Q: What surface does the binder cover?

A: The binder, an antibody Fv, covers a largely helical face of an MmcQ-like protein from Pedobacter, where stretches near both ends of the chain meet. The structures are models, and every verdict on whether binding rises, falls or holds is computed rather than measured.

Q: The target sequence is: MITAAWIESVCLDFEGVTEHPHFDKKAFKFKNRIFATLDFERGKLSIKLSEIDQSVFCDFQPEKIYRANGAWGKQGWTIFAFNTLKSAMLIDALTLGYVMISQNKNKLS

The starting antibody is: VH: EVQLQQSGAELVRPGALVKLSCKASGFSITDHRLHWVKQRPEQGLELIGWIAAVDSEAIYDPKFQDKASITADTSSNTAYLQLSSLTSEDTAVYYCARLANTRLAYWGQGTTLTVSS VL: DIKMTQSPSSMSASLGESVTITCKASRDIYKFLSWYQQKPWKSPKTLIYYASKLADGVPSRFSGSGSGQDYSLTISSLESDDTATYYCLQAFSWLKTFGSGTKLELK

Structure prediction before any mutation:
Amino acid sequence: MITAAWIESVCLDFEGVTEHPHFDKKAFKFKNRIFATLDFERGKLSIKLSEIDQSVFCDFQPEKIYRANGAWGKQGWTIFAFNTLKSAMLIDALTLGYVMISQNKNKLS
Amino acid sequence: EVQLQQSGAELVRPGALVKLSCKASGFSITDHRLHWVKQRPEQGLELIGWIAAVDSEAIYDPKFQDKASITADTSSNTAYLQLSSLTSEDTAVYYCARLANTRLAYWGQGTTLTVSS
Amino acid sequence: DIKMTQSPSSMSASLGESVTITCKASRDIYKFLSWYQQKPWKSPKTLIYYASKLADGVPSRFSGSGSGQDYSLTISSLESDDTATYYCLQAFSWLKTFGSGTKLELK
């Protein structure tokens, strides 16, 4: 079963990523911009993905992977109920989120 | 001090099965990804696959899908590579390696497998 | 399945020269590329990661560059200790792929 500690380890393995408190969650930033947030208590990981990538992941397991509410979801924020998801799929999602933030200078919030 | 200590050299006959081990120290394998790499004599490096011990998910290069089985035992902090139906093509050095910062940062010393009739 | 084309397969060079080894990926790998040095009877050692980051303890005469599909390792001011085989590895996809290797010998 995937743990929050494992997700932290994967996020911090990306070049230039740091972790920060973010309300009752933990945020992972590249150059001061958040690309993922981790909710320890609820077992949720939020990743900012491109529209195409968001659709692919959401279609794969809609009960465990879904768009964030409202404008956040439209901006690419995608919720992963990670405890029962597979490690390779979570690594793929986090990598794509990192690529989006690290290869583009777009503002992500 | 991160270390990966691999099992000793093996000399086996064609058709046999072998299980190689990689014992980790200085870190918990539950928190990391461990890779197995094959190198035939005078040849390059080939990824066999890797395991995430946290959920026991193993990923294989299609070339090794029917040859290799990668497992982990978190209680002994050890990863395993099992190779079946051995042929002379399996004669190689086998390395285990830990991923860190998107690179294979830590390597075991290698295990030499010789398949000889 | 991302293919890595590494060249040249072998080369000879003199002390003090500069050499460049290249790897081309079959698709964009977003700088998820590392370079390794392997000496005979030894495990590989990381030289460069994330295309251009120097690993701890590696001399600055090793440098990496590239983006997209095209990456290179440059070794300046060659020393006899640089006799080795060099490999690239892409780690963008969950199924990582090595280049075929470059054997470097000093004259």

How are residues identified?

A: Numbering is sequential along each chain. Antibody residues are marked VH or VL; unmarked ones are the target's.

Q: What happens with VH Asp31Glu/VL Tyr49Leu?

A: VH Asp31 hydrogen-bonds to Ser9 through its backbone, and VL Tyr49 grazes Glu15. Predicted affinity is essentially unchanged. Both contacts persist, plausibly because a backbone bond and a glancing touch ask little of the side chains.

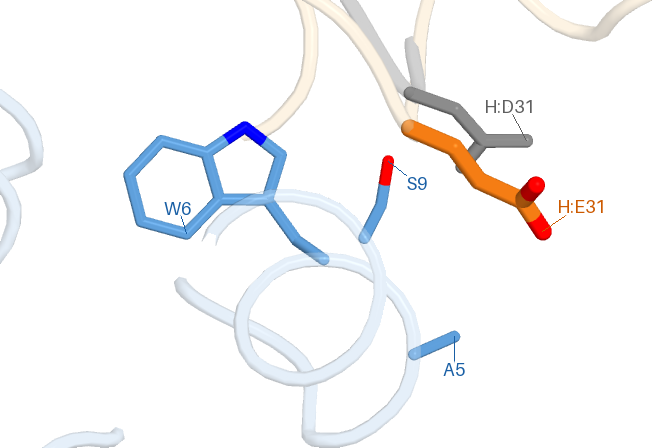
VH Asp31Glu beside Ala5, Trp6 and Ser9, with the old side chain gray, the new one orange and target residues blue. Only one of the repeated predictions is pictured each time, with dashes for its possible hydrogen bonds; the text counts only contacts that most of the models share.

Q: And VH Glu57Met/VL Lys53Tyr?

A: VH Glu57 lies against Lys86 and hydrogen-bonds to Ser87 and the backbone of Ser87 and Ala88. VL Lys53 contacts Glu15. The result is a large predicted loss. VH Met57 stays close but lacks those hydrogen bonds, while VL Tyr53 meets Glu15 without a complementary charge. Either could be costly.

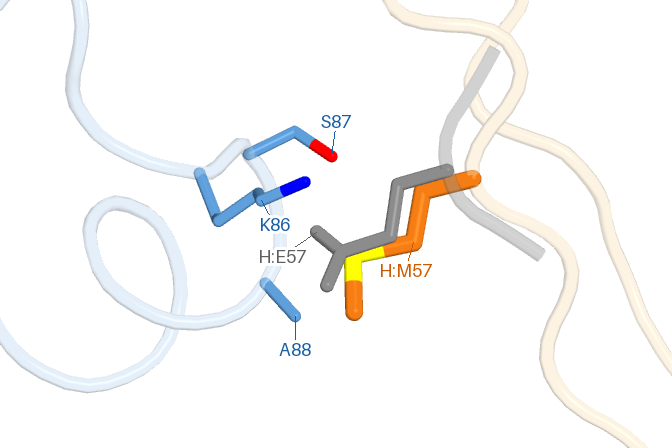
VH Glu57Met with Lys86, Ser87 and Ala88.

Q: How does VH Asp31Arg/His32Gln fare?

A: VH Asp31 has its backbone bond to Ser9, which VH His32 only brushes. This candidate is expected to be a weaker binder. VH Arg31 skims Ala5, Trp6 and Ser9, and VH Gln32 makes no consistent contact, so the bond is apparently surrendered for little in return.

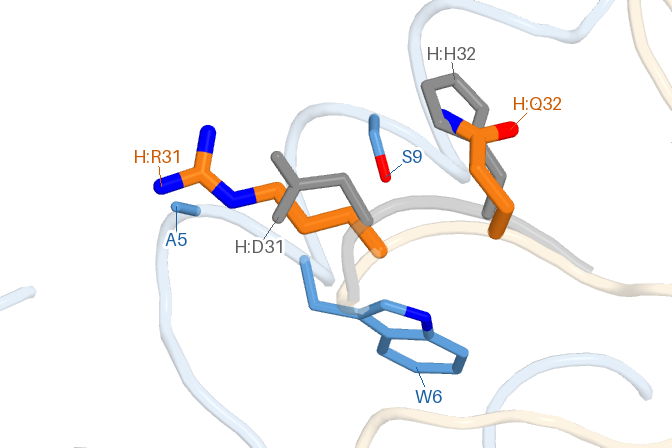
VH Asp31Arg/His32Gln near Ala5, Trp6 and Ser9.

Q: What about VH Glu57Gln/Asn101Lys?

A: VH Glu57 bonds to Ser87 and Ala88, while VH Asn101 hardly reaches Leu12 and Asp13. Predicted affinity increases, making this the best design so far, and both mutations carry forward. VH Gln57 preserves the hydrogen bonds. VH Lys101 bonds to the Leu12 backbone, rests against Asp13 and bonds to it through its own backbone. That added grip may explain the gain.

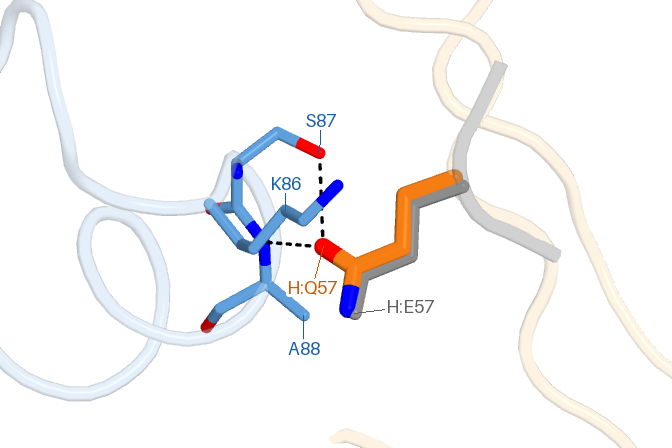
VH Glu57Gln with Lys86, Ser87 and Ala88.

Q: On that background, what does VL Lys31Tyr/Tyr49His do?

A: The original residues lightly touch Gln103 and Glu15, respectively. No clear change in affinity is predicted, so neither mutation is kept. VL Tyr31 settles against Gln103 and VL His49 remains peripheral; extra contact at this edge seems to count for little.

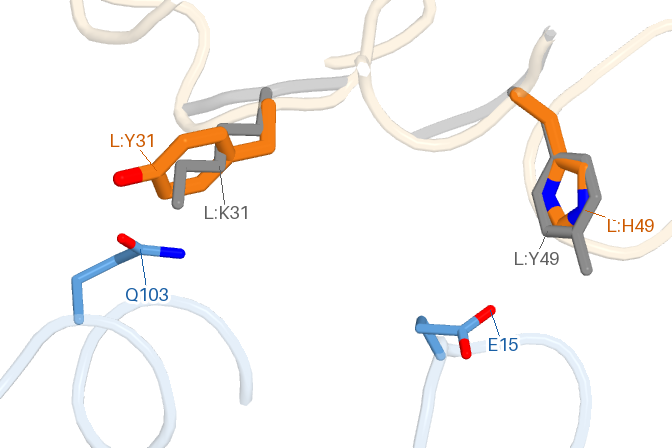
VL Lys31Tyr/Tyr49His beside Glu15 and Gln103.

Q: And VH Thr30Ile/Gln57Glu?

A: VH Thr30 brushes Trp6, and VH Gln57 bonds to Ser87 and Ala88. Predicted binding holds steady. VH Ile30 remains marginal, and VH Glu57 makes the same hydrogen bonds. Amide and acid look interchangeable here, which points to VH Lys101 behind the earlier gain without isolating it.

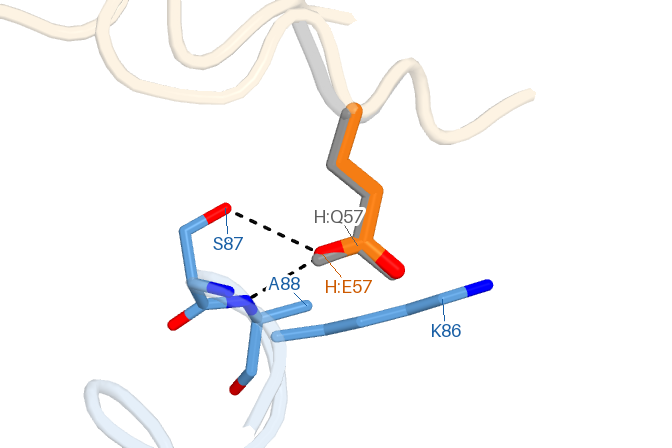
VH Gln57Glu with Lys86, Ser87 and Ala88.

Q: What comes of VH Arg33Lys/Val54Trp?

A: In the best design so far, VH Arg33 forms a salt bridge with Asp13 and contacts Ile91. VH Val54 nestles against Ile2 and Trp6, with a backbone bond to Met1. The pair is expected to hurt badly. VH Lys33 keeps the bridge and bonds to the Ser9 backbone but leaves Ile91. VH Trp54 lies against Ala5 and Trp6, abandoning Met1 and Ile2. Neighbouring contacts also disappear, suggesting that its bulk displaces the loop.

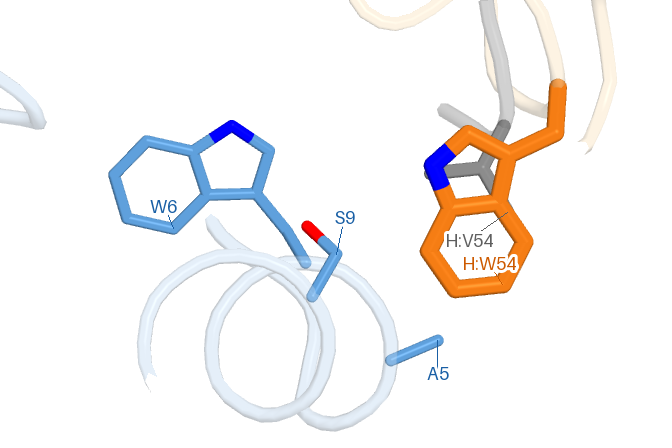
VH Val54Trp near Ala5, Trp6 and Ser9, with the old binder laid onto the new pose.

Q: How about VH Thr102Asn/VL Tyr30Thr?

A: VH Thr102 grazes Asp13 and Phe14. VL Tyr30 covers Val99 and Gln103, with a backbone bond to the latter. Predicted affinity decreases sharply. VH Asn102 gains a backbone bond to Asp13, but VL Thr30 scarcely reaches Val99, and VL Tyr50 loses its bond to Gln103. Removing the ring probably loosens this end of the interface.

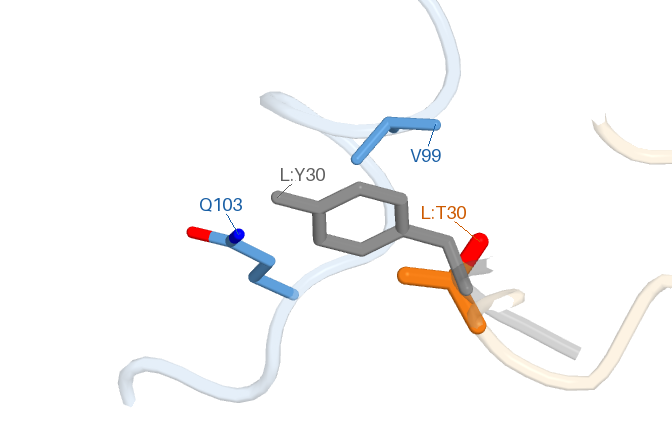
VL Tyr30Thr beside Val99 and Gln103.

Q: What does VH Val54Leu/VL Phe32Tyr give?

A: VH Val54 contacts Met1, Ile2 and Trp6, while VL Phe32 sits among Phe14, Thr95 and Tyr98. A much weaker binder is expected. The complex cannot be modelled reliably, so new contacts offer no explanation. Perhaps a longer side chain or an added hydroxyl fits poorly in these nonpolar spots.

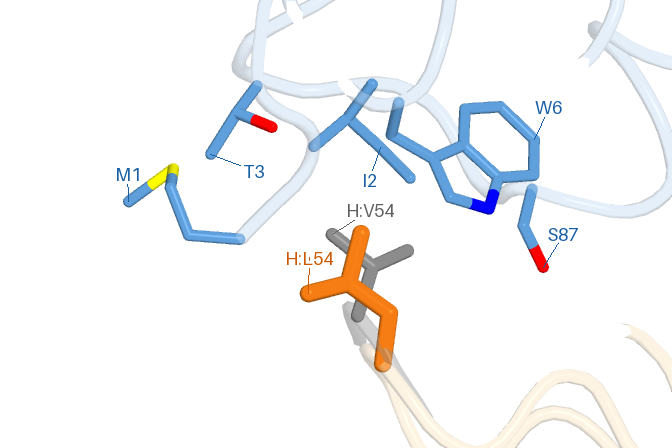
VH Val54Leu near Met1, Ile2, Trp6 and Ser87.

Q: And VH Asp55Asn/VL Tyr50Asn?

A: VH Asp55 hydrogen-bonds to Ser87 and its backbone. VL Tyr50 leans on Glu15 and Tyr98 and bonds to Gln103. The predicted loss is large, with no trustworthy binding arrangement to inspect. Removing either the charge or the ring might be responsible.

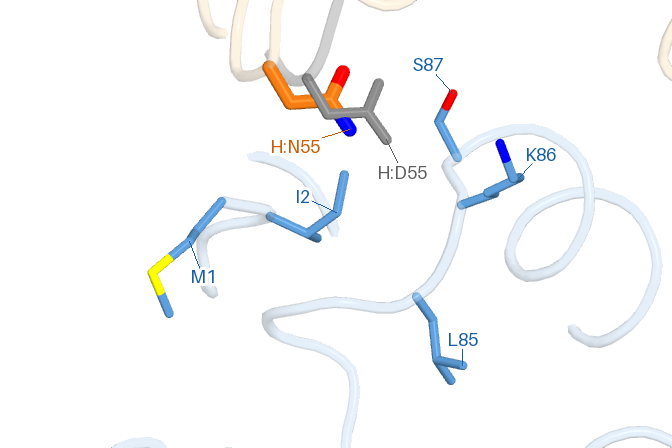
VH Asp55Asn near Met1, Ile2, Lys86 and Ser87.

Q: What happens with VH Ile59Tyr/VL Tyr50Thr?

A: VH Ile59 touches Ala88, and VL Tyr50 spans Glu15, Tyr98 and Gln103. Together the mutations are expected to hurt. VH Tyr59 bonds to Ser87 and Ala88, but VH Asp55 loses its Ser87 bonds, so this looks like an exchange. VL Thr50 retains only Glu15, presumably lacking the reach for the rest.

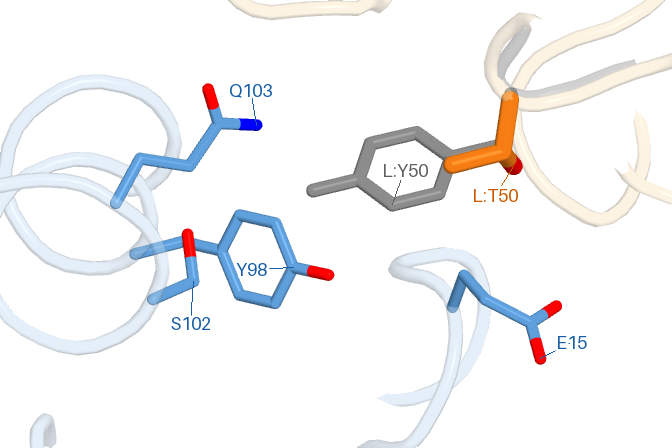
VL Tyr50Thr with Glu15, Tyr98 and Gln103.

Q: How does VH Ala100Phe/VL Phe92Pro turn out?

A: VH Ala100 just reaches Asp13, while VL Phe92 rests on Thr95 and Leu96. Predicted affinity falls steeply. VH Phe100 adds no real contact, VL Pro92 only skims Thr95 and Val99, and VH Lys101 loses its hold on Asp13. Lost aromatic cover or distorted loops could account for it.

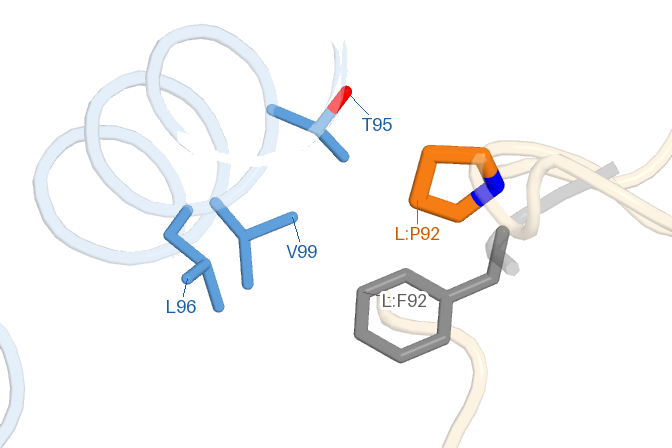
VL Phe92Pro beside Thr95, Leu96 and Val99.

Q: What about VH Asp31Tyr/Gln57Glu?

A: VH Asp31 bonds to Ser9, and VH Gln57 to Ser87 and Ala88. The predicted effect is neutral. VH Glu57 keeps its bonds, and VH Tyr31 trades the Ser9 bond for packing across Ala5, Trp6 and Ser9. Losing the VH Arg33 salt bridge and the VH Val54 bond to Met1 may offset that packing.

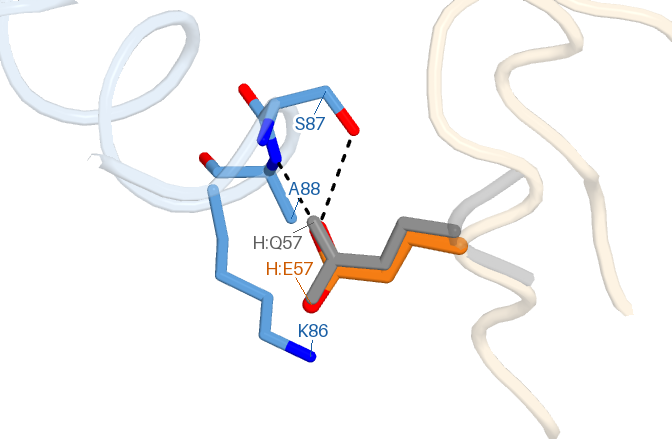
VH Gln57Glu with Lys86, Ser87 and Ala88.

Q: And VH Thr102Leu/VL Tyr50Ile?

A: VH Thr102 lightly contacts Asp13 and Phe14; VL Tyr50 reaches Glu15, Tyr98 and Gln103. This is a predicted loss. VH Leu102 fits against Phe14, but VL Ile50 keeps only Glu15. Every tested replacement of VL Tyr50 accompanies weaker predicted binding, suggesting that its ring and hydroxyl matter, although none is made alone.

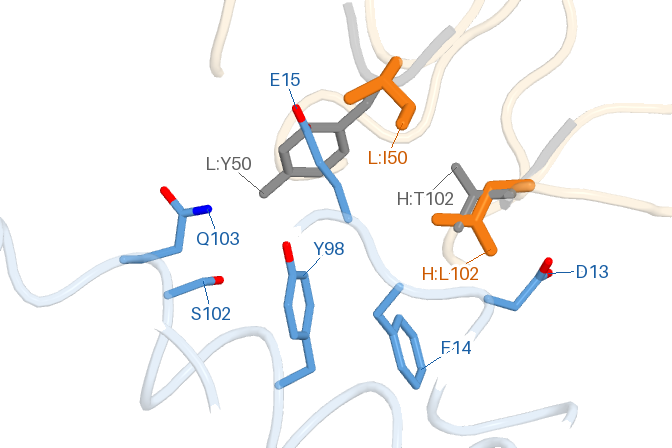
VL Tyr50Ile/VH Thr102Leu near Asp13, Phe14, Glu15, Tyr98 and Gln103.

Q: What follows from VH Ile59Phe/Thr102Tyr?

A: VH Ile59 contacts Ala88, and VH Thr102 sits at the fringe of Asp13 and Phe14. The candidate is expected to bind far more weakly. VH Phe59 still touches Ala88 and VH Tyr102 presses against Asp13 and Phe14, yet the VH Arg33 salt bridge and the VH Gln57 bond to the Ser87 backbone vanish. The rings may push their neighbours out of place.

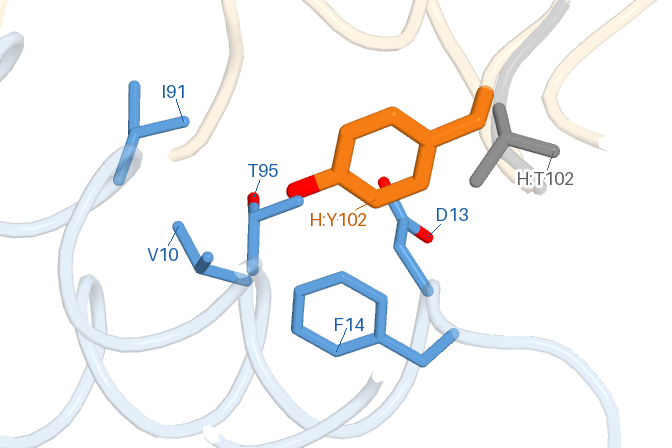
VH Thr102Tyr among Val10, Asp13, Phe14, Ile91 and Thr95.

Q: And VH Asp31Phe/VL Trp94Arg?

A: VH Asp31 has its backbone bond to Ser9, and VL Trp94 lies against Ala88. The pair is expected to help, and both mutations are kept. VH Phe31 covers Ala5, Trp6 and Ser9, while VL Arg94 retains Ala88 and forms a salt bridge with Asp92. These seem to outweigh losing the VH Arg33 bridge and the VL Tyr50 bond to Gln103. VH Tyr31 packs similarly without a predicted gain, which hints at the arginine's importance, though neither mutation is isolated.

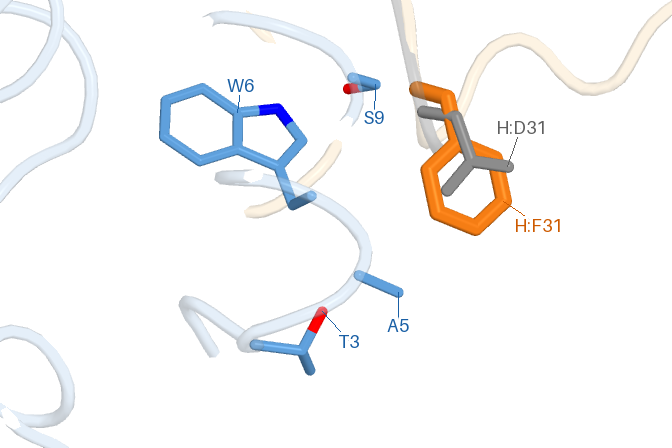
VH Asp31Phe with Ala5, Trp6 and Ser9.

Q: Which design is best overall?

A: The one carrying VH Asp31Phe/Glu57Gln/Asn101Lys and VL Trp94Arg. It is expected to be a much stronger binder than the start, and its interface is modelled with confidence.

Its sequence is: VH: EVQLQQSGAELVRPGALVKLSCKASGFSITFHRLHWVKQRPEQGLELIGWIAAVDSQAIYDPKFQDKASITADTSSNTAYLQLSSLTSEDTAVYYCARLAKTRLAYWGQGTTLTVSS VL: DIKMTQSPSSMSASLGESVTITCKASRDIYKFLSWYQQKPWKSPKTLIYYASKLADGVPSRFSGSGSGQDYSLTISSLESDDTATYYCLQAFSRLKTFGSGTKLELK

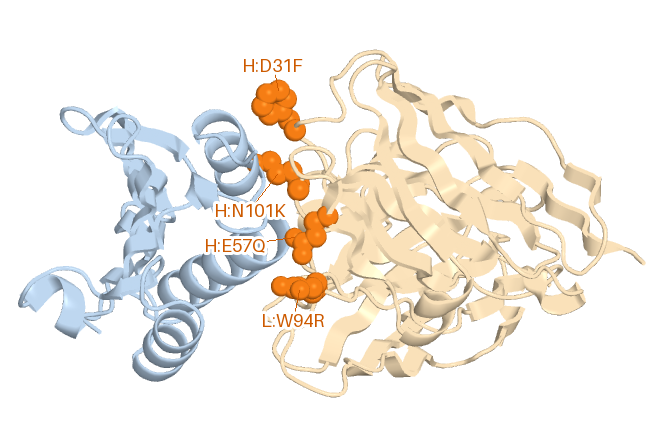
The final complex, with the target pale blue, the binder pale orange and side chains that differ from the start as orange spheres.

Q: What does this target want from a binder?

A: The predictions favor aromatic cover over Phe14 and the helix running from Thr95 to Gln103, supplied by VL Tyr30, Phe32, Tyr50 and Phe92. Around Ser87 and Ala88 they favor hydrogen-bond acceptors: aspartate at VH 55 and glutamine or glutamate at VH 57. Compact VH Val54 suits Ile2 and Trp6, a ring fits at VH 31, and VH Arg33 and Trp50 cover Ile91. Long basic side chains at VH 101 and VL 94 suit the surroundings of Asp13 and Asp92.

They disfavor shrinking those VL aromatics, stripping the polar group from VH 57, and adding bulk at VH 54, 59 or 102. Because the mutations come in pairs, each single-position preference remains an inference.